Scientist: The residue that stands out at this site is a methionine, on a strand beside one of the target's helices. The target is a bacterial putative Se/S carrier protein-like domain-containing protein, and the design is an 85-residue helical minibinder.

Target: MKTTTKECHSTGSYVAIFLSIHYVLKAEQLLKAGGIPLDVVPVPREISGDCGMAITFAPAQLAEVQSILGAADIAIARIFCKEAEGSYREIPWKEQ

Starting binder: DRVFRYAVRFLRLIKRNKKDLFYRRQFSSAFYILYVRRHGLQDASDKELDRIEEELREIAEEFMDQVEDMSEQEMREALERLLNQ

Here is the predicted structure of the unmutated complex.
Amino acid sequence: MKTTTKECHSTGSYVAIFLSIHYVLKAEQLLKAGGIPLDVVPVPREISGDCGMAITFAPAQLAEVQSILGAADIAIARIFCKEAEGSYREIPWKEQ
Amino acid sequence: DRVFRYAVRFLRLIKRNKKDLFYRRQFSSAFYILYVRRHGLQDASDKELDRIEEELREIAEEFMDQVEDMSEQEMREALERLLNQ
Repeated sequence: MKTTTKECHSTGSYVAIFLSIHYVLKAEQLLKAGGIPLDVVPVPREISGDCGMAITFAPAQLAEVQSILGAADIAIARIFCKEAEGSYREIPWKEQ
Repeated sequence: DRVFRYAVRFLRLIKRNKKDLFYRRQFSSAFYILYVRRHGLQDASDKELDRIEEELREIAEEFMDQVEDMSEQEMREALERLLNQ
């Protein structure tokens, strides 16, 4: 089966999209408490959504981000990889 | 504060693109974050945060309508005053 790359290259960044702004705040709080370097940034125009801010973090952090948010039952609605050239590629995943 | 700088940038873009709901949504989200941080509300219950989000959205919408008549310096000063309320 041919698929797109399911991971972000080490020079890129993950962009996590949440359903509402208060989830962005809860996620930020939990990730900071867990020692995860992150930024809260505007959602790019290429990515539509209900919320105007997103969380970015380095590719190396993905597993721990998923662990922390999953333990708190906080779902990432969509996740993208910001490529080195500035484009966005959606990562097909869903946490249940 | 990086989120504050984003918020001011969105206000400039809203003035130049009055009908563009994308920038208004961006500002609303940034304003919510700034207000919650400024007032130490990060630990509020989910129910209280939902109520505050609705209230802050209304405040942000009114503020965005007001900035059309403001200079950039006036926008920054007005935003700072609003965040301190």

How do they fit together?

Colleague: The structures and binding outcomes here are all computed predictions, with nothing measured in an assay. The binder's first helix lies along the target strand around P42. Its second crosses target M53, I21 and L25, and its third reaches target I21 and K26. Each step is compared with the reference, the best design so far.

Scientist: What happens to binding in the Y6R/D50R variant?

Colleague: It likely goes down. In the first helix, binder Y6 rests on target P42. Arginine keeps that contact, touches V41, and adds a salt bridge to D39 and a hydrogen bond to the V40 backbone. In the third helix, binder R50 settles against target H22. The extra contacts don't explain the decline, though losing an aromatic ring against proline might.

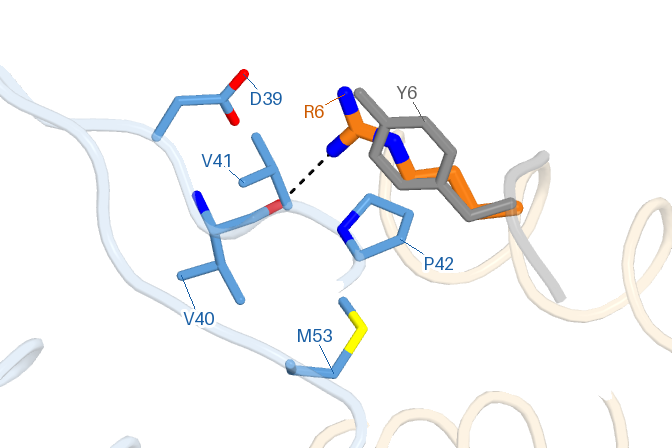
Y6R beside target D39, V40, V41 and P42, with the old side chain gray, the new one orange and target residues blue. Here and below, any dashes link polar atoms that lie close in one sampled model; a bond that most other predictions lack is treated as absent in the text.

Scientist: Quick sanity check on V3W/Y6S: gain, loss, or wash?

Colleague: A predicted loss. Binder W3 reaches the same target residues as valine, V40 and M53, while the little serine lets go of P42. Binder F10 picks up M53 as I33 loses it. Uncovering the proline is a plausible cost, but the tryptophan could share the blame.

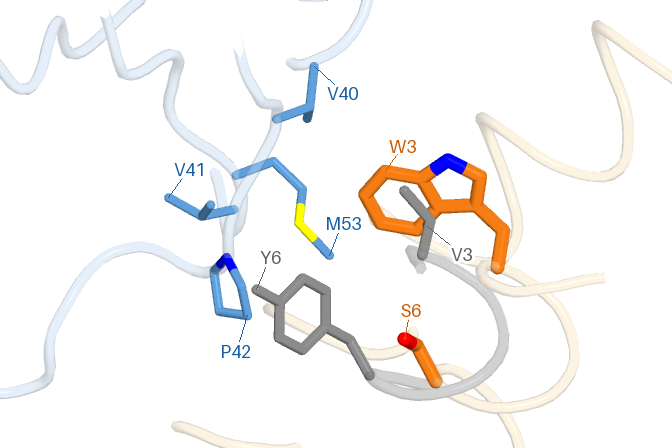
V3W/Y6S with target V40, P42 and M53.

Scientist: For I33L, which way does binding move?

Colleague: Upward, by the prediction, so this becomes the reference. Binder position 33, in the second helix, sits on target I21, L25 and M53. Leucine keeps those and also reaches V24. It branches farther from the backbone than isoleucine and suits helices well, which may help it fit this hydrophobic patch.

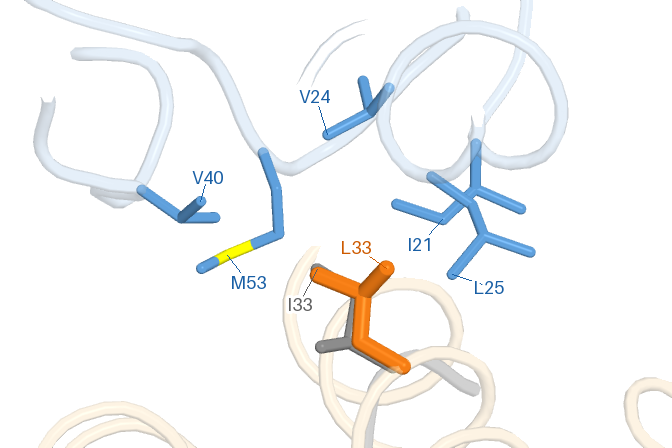
I33L among target I21, V24, L25 and M53.

Scientist: Does L49F/E53H make the association less stable?

Colleague: No, predicted stability is about the same, and the reference stands. In the binder's third helix, position 49 trades target L25 for H22, while histidine at 53 lies against I21 as glutamate does. The contacts seem to be rearranged for no net benefit.

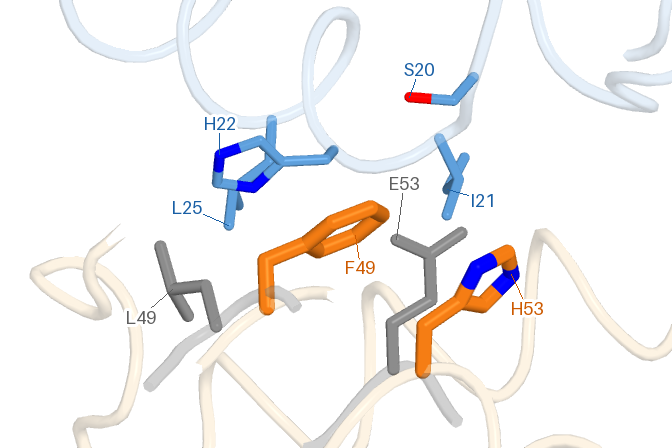
L49F/E53H near target I21, H22 and L25.

Scientist: What happens when the binder carries Y6E?

Colleague: Binding probably deteriorates. Glutamate still touches target P42, so contact alone isn't enough. With this swap isolated, I infer that a flexible, charged side chain covers proline less well than a broad aromatic face.

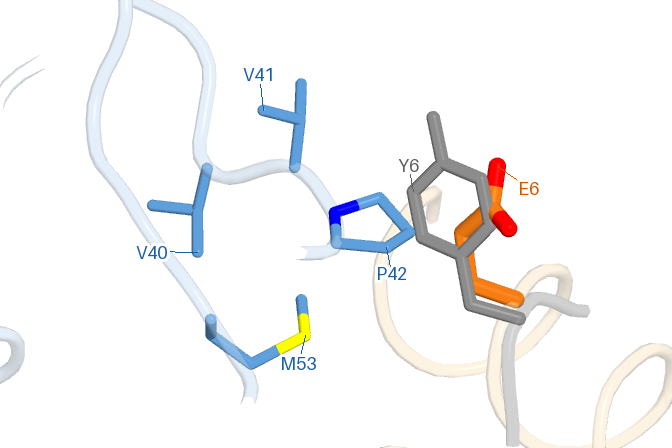
Y6E next to target V41 and P42.

Scientist: What becomes of binding with R25F?

Colleague: It likely stays put. Binder R25, in the second helix, hydrogen-bonds to the backbone of target G49 and leans on target D50. Phenylalanine gives up the bond but spreads across that loop from D50 to G52, while binder F22 slips off P44. Those changes may cancel, and R25 stays.

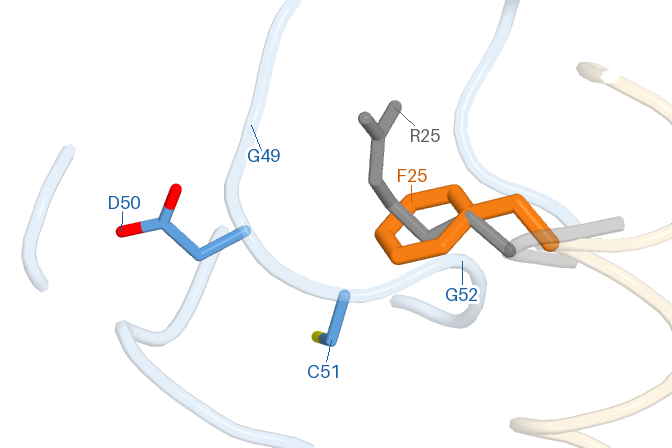
R25F along the target loop of G49, D50, C51 and G52.

Scientist: R2K/F10L: gain, loss, or wash?

Colleague: A predicted wash. Lysine preserves the binder's salt bridge to target D39. Further along the first helix, leucine only grazes P42, where phenylalanine makes firm contact. Binder A30 now meets target M53 and binder Y32 hydrogen-bonds to target H22, which might compensate.

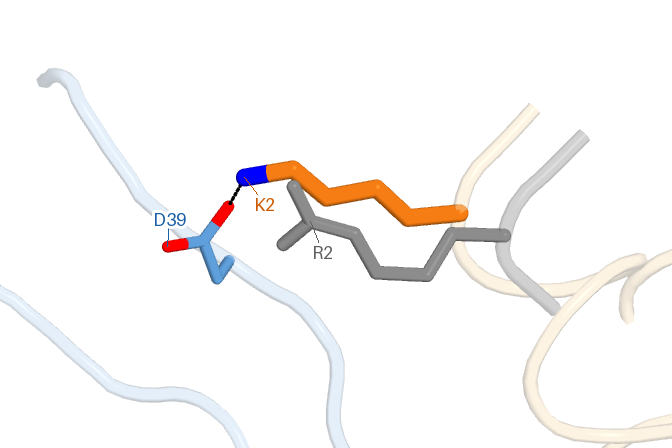
R2K opposite target D39.

Scientist: And the direction of any change with R2G/F10L?

Colleague: No change is predicted, so neither pair is kept. The leucine behaves as before, but glycine abandons the salt bridge to target D39, and binder R25 comes off target D50. Since lysine and glycine fare alike beside the same leucine, that bridge seems to add little, as is common for ion pairs exposed to water.

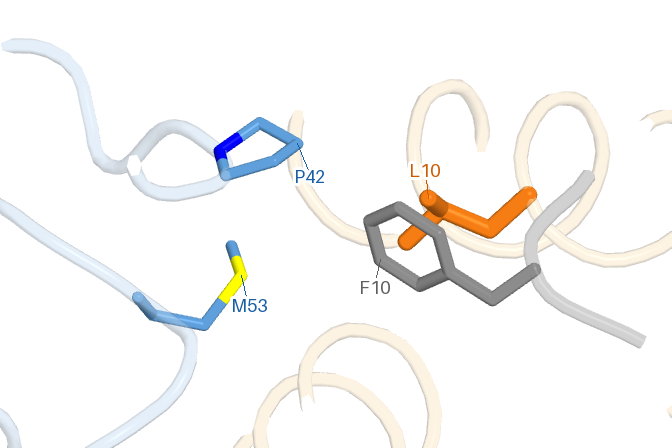
F10L beside target P42 and M53.

Scientist: Does Y6W destabilize the complex?

Colleague: No, modelled stability is about level, and we keep tyrosine. Tryptophan lies on target P42 just as tyrosine does. It holds up where the variants with arginine, serine or glutamate fall back, which suggests binder position 6 needs an aromatic ring, with no reward for a larger one.

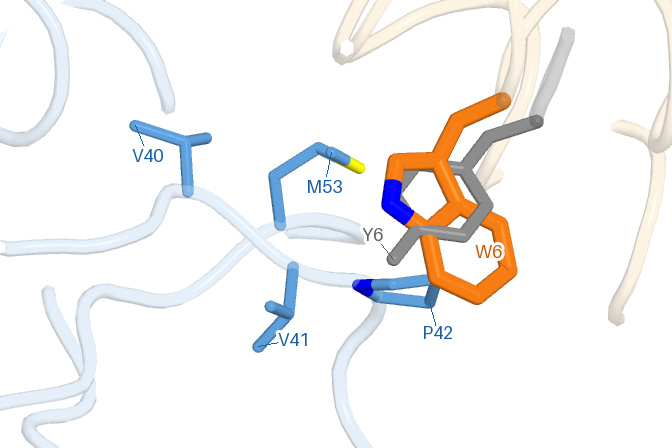
Y6W with target V41 and P42.

Scientist: What happens to binding when the binder carries F22H/Y32F?

Colleague: It is predicted to improve greatly, making this the reference. In the second helix, binder F22 lies against target P44 and R45. Histidine keeps R45 and exchanges the P44 contact for a hydrogen bond to the V43 backbone. Binder F32 covers target I21, H22 and L25, as tyrosine does, minus the hydroxyl. Either the new bond or a less polar ring on that patch could be responsible, and the pair doesn't separate them.

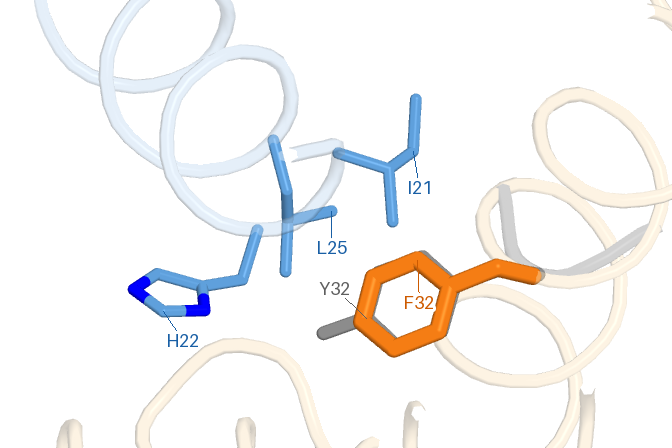
Y32F against target I21, H22 and L25.

Scientist: How does binding respond to A44Y/E53W?

Colleague: It likely holds steady, so the reference is unchanged. Binder position 44, in a loop, goes from brushing target K26 to hydrogen-bonding with it through the backbone, which needs no tyrosine ring. Binder W53 touches target I21, like the glutamate it replaces. The added bulk appears to find little new to bury.

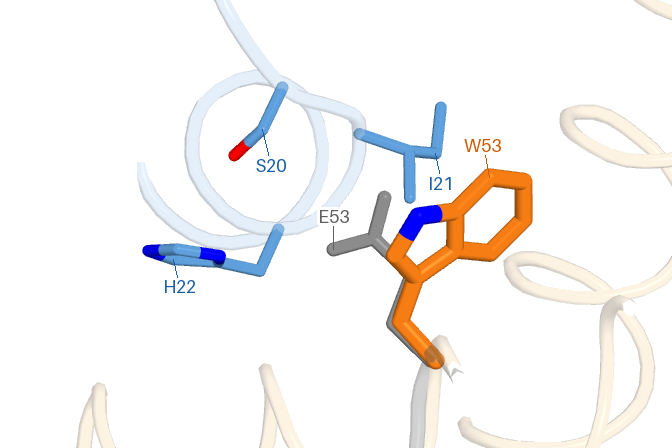
E53W near target S20, I21 and H22.

Scientist: Gain, loss, or wash for F32H?

Colleague: A loss, in the prediction. Histidine keeps target I21 but no longer covers target H22 or L25. The neighbors loosen too: binder L33 leaves M53, binder L49 leaves L25, and binder D50 loses its hydrogen bond to target H22. A smaller, polar ring probably can't fill this largely hydrophobic space.

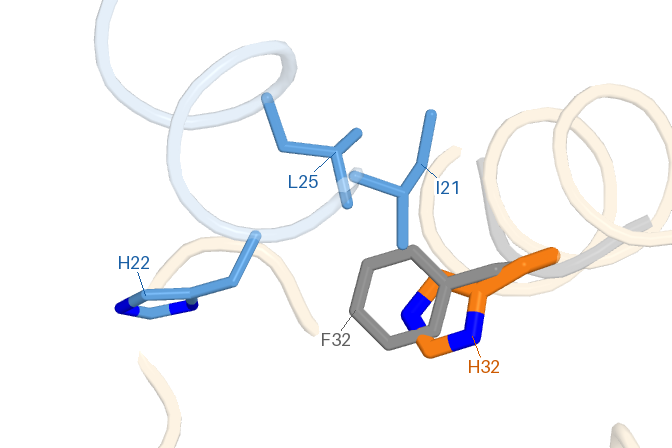
F32H facing target I21, H22 and L25.

Scientist: Which way does binding go with F32L?

Colleague: Sharply downward, as modelled. Leucine also holds only target I21, and binder L49 again loses L25, while F10 loses M53. Binder D46 gains a hydrogen bond to target H22, without rescuing the design. Hydrophobicity alone seems insufficient, and a broad six-membered ring is probably what spans the patch. F32 stays.

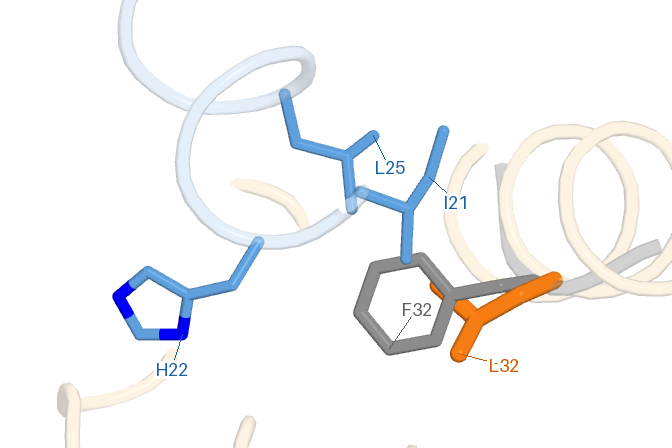
F32L with target I21, H22 and L25.

Scientist: Is the association less stable with F10I/Q26M?

Colleague: Yes, that's the prediction. Binder I10 keeps target P42 but loses M53. In the second helix, binder Q26 hydrogen-bonds to the target V43 backbone and touches G52, and methionine gives up both for P42. Binder Y23 also loses its bond to target R45. Weaker anchoring on that loop may contribute, but I can't single out either swap.

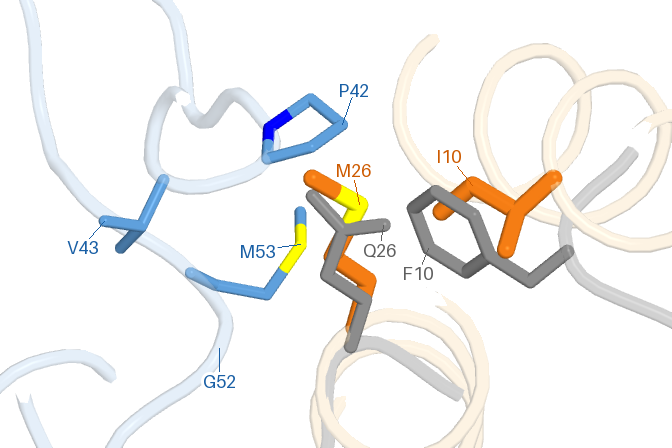
F10I/Q26M around target P42, V43, G52 and M53.

Scientist: What if the binder carries E53Y?

Colleague: Binding probably stays level, and glutamate remains. Tyrosine leans on target I21 in the same way, with binder V3 reaching V40 and L33 reaching V24. Designs with histidine, tryptophan or tyrosine here all match their references, so binder position 53 looks permissive.

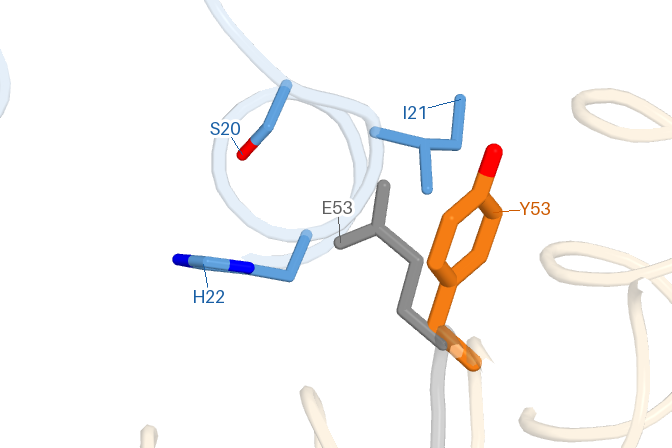
E53Y beside target S20, I21 and H22.

Scientist: What happens to binding in the F10Y/A30F variant?

Colleague: It likely drops a long way. Binder A30, in the second helix, only skims target M53. Phenylalanine there presses on M53 and P42, while binder Y10 keeps P42 but loses M53. Binder H22 and Y23 lose their hydrogen bonds to target V43 and R45, and S29 comes off I21. The large ring at 30 may wedge the helix away, though Y10 could contribute.

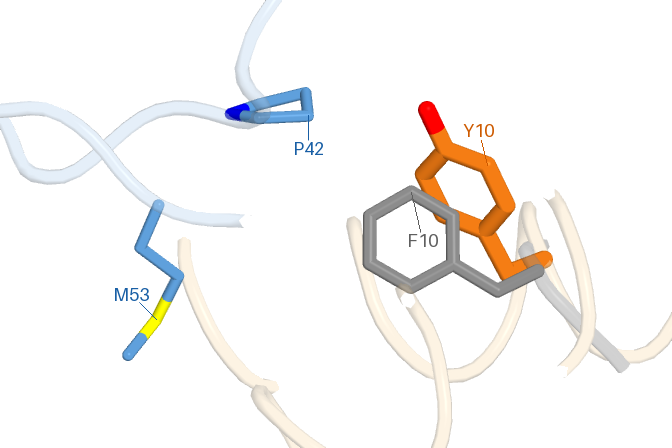
F10Y next to target P42 and M53.

Scientist: Quick check on A30N/Q42E: gain, loss, or wash?

Colleague: A large predicted loss. Binder N30 moves onto target M53, and F10 loses it. Binder Q42, in a loop, rests on target Q29, whereas glutamate merely brushes L25, K26 and Q29. Burying a polar amide against methionine could be costly. Both designs that enlarge A30 fare much worse, although each has a second swap.

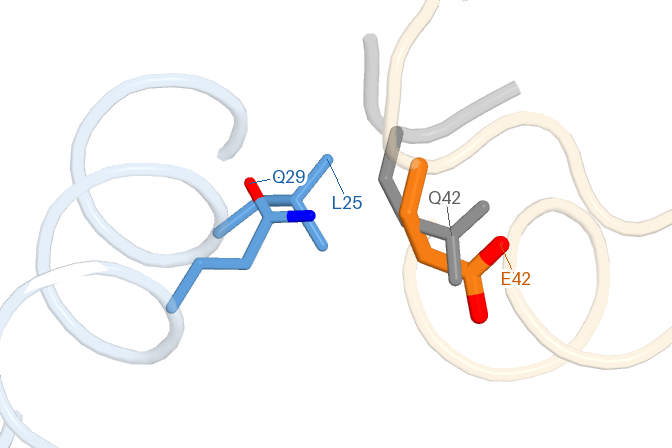
Q42E near target L25 and Q29.

Scientist: For Y23A/S29D, what's the direction of any change?

Colleague: None is predicted, so the reference holds. Both sit in the binder's second helix. Alanine removes the hydrogen bond to target R45. Aspartate keeps serine's contacts with target I21 and G52, including the backbone hydrogen bond, but loses M53, and binder F32 loses target H22. The contacts don't explain the tolerance, but the Y23 bond looks dispensable.

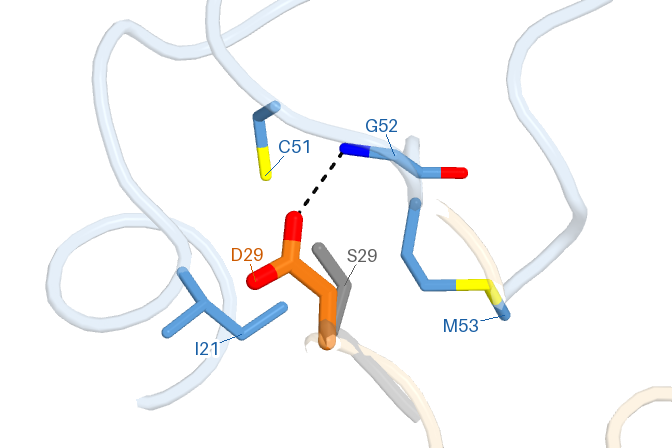
S29D with target I21, G52 and M53.

Scientist: Does Q26V/D50E make the association less stable?

Colleague: No, it is predicted to become more stable, and this is the new reference. Binder V26 gives up the hydrogen bond to the target V43 backbone but keeps G52 and adds P42. Binder E50 lies against target H22 in place of aspartate's hydrogen bond. Binder V3 gains V40 and F10 loses M53. Compact valine may fit where the longer methionine loses G52, or glutamate may suit the third helix better. Neither swap is tested alone.

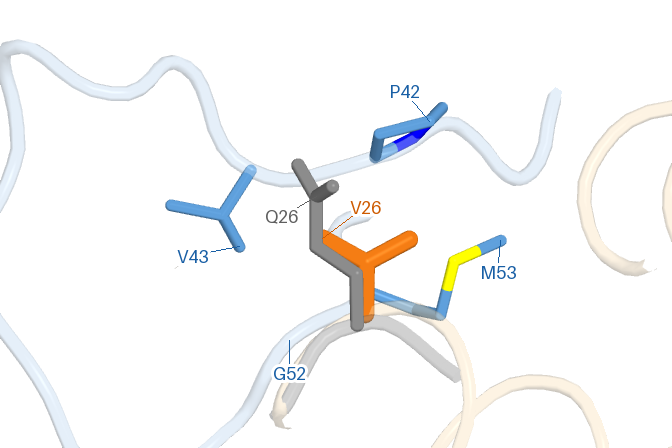
Q26V among target P42, V43, G52 and M53.

Scientist: Which design comes out best overall?

Colleague: That one, carrying F22H/Q26V/Y32F/I33L/D50E. It is predicted to bind far better than the start, and its modelled interface is a confident one.

Final binder: DRVFRYAVRFLRLIKRNKKDLHYRRVFSSAFFLLYVRRHGLQDASDKELERIEEELREIAEEFMDQVEDMSEQEMREALERLLNQ

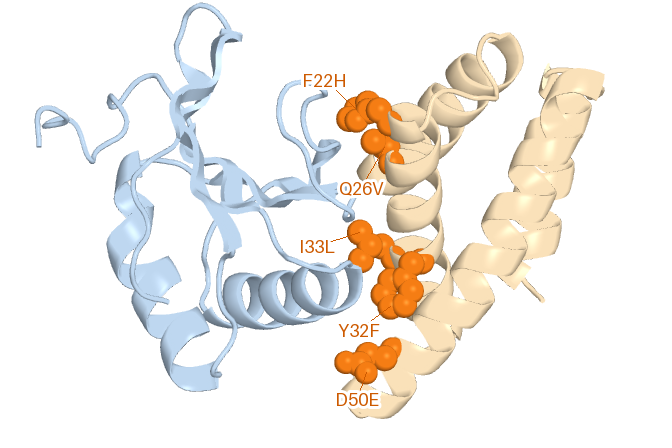
The whole final complex, with the target pale blue, the binder pale orange and the side chains that differ from the start as orange spheres.

Scientist: So what does this target want from a binder?

Colleague: The predictions favor close hydrophobic cover of target I21, L25 and M53, with phenylalanine at binder position 32 and leucine at 33. Target P42 is best met by an aromatic ring at binder position 6. Along the neighboring loops, they favor binder H22 bonding to the target V43 backbone and a compact V26 against P42 and G52, with binder E50 on target H22. Those three all arrive in paired swaps, so their individual worth is uncertain.

They argue against histidine or leucine at binder position 32, charged or tiny side chains at 6, and probably anything bulky or polar in place of A30. Binder positions 2, 23, 25 and 53 look more forgiving. Extra salt bridges or larger rings around the edge bring no predicted gain here, so fit over the hydrophobic center comes first.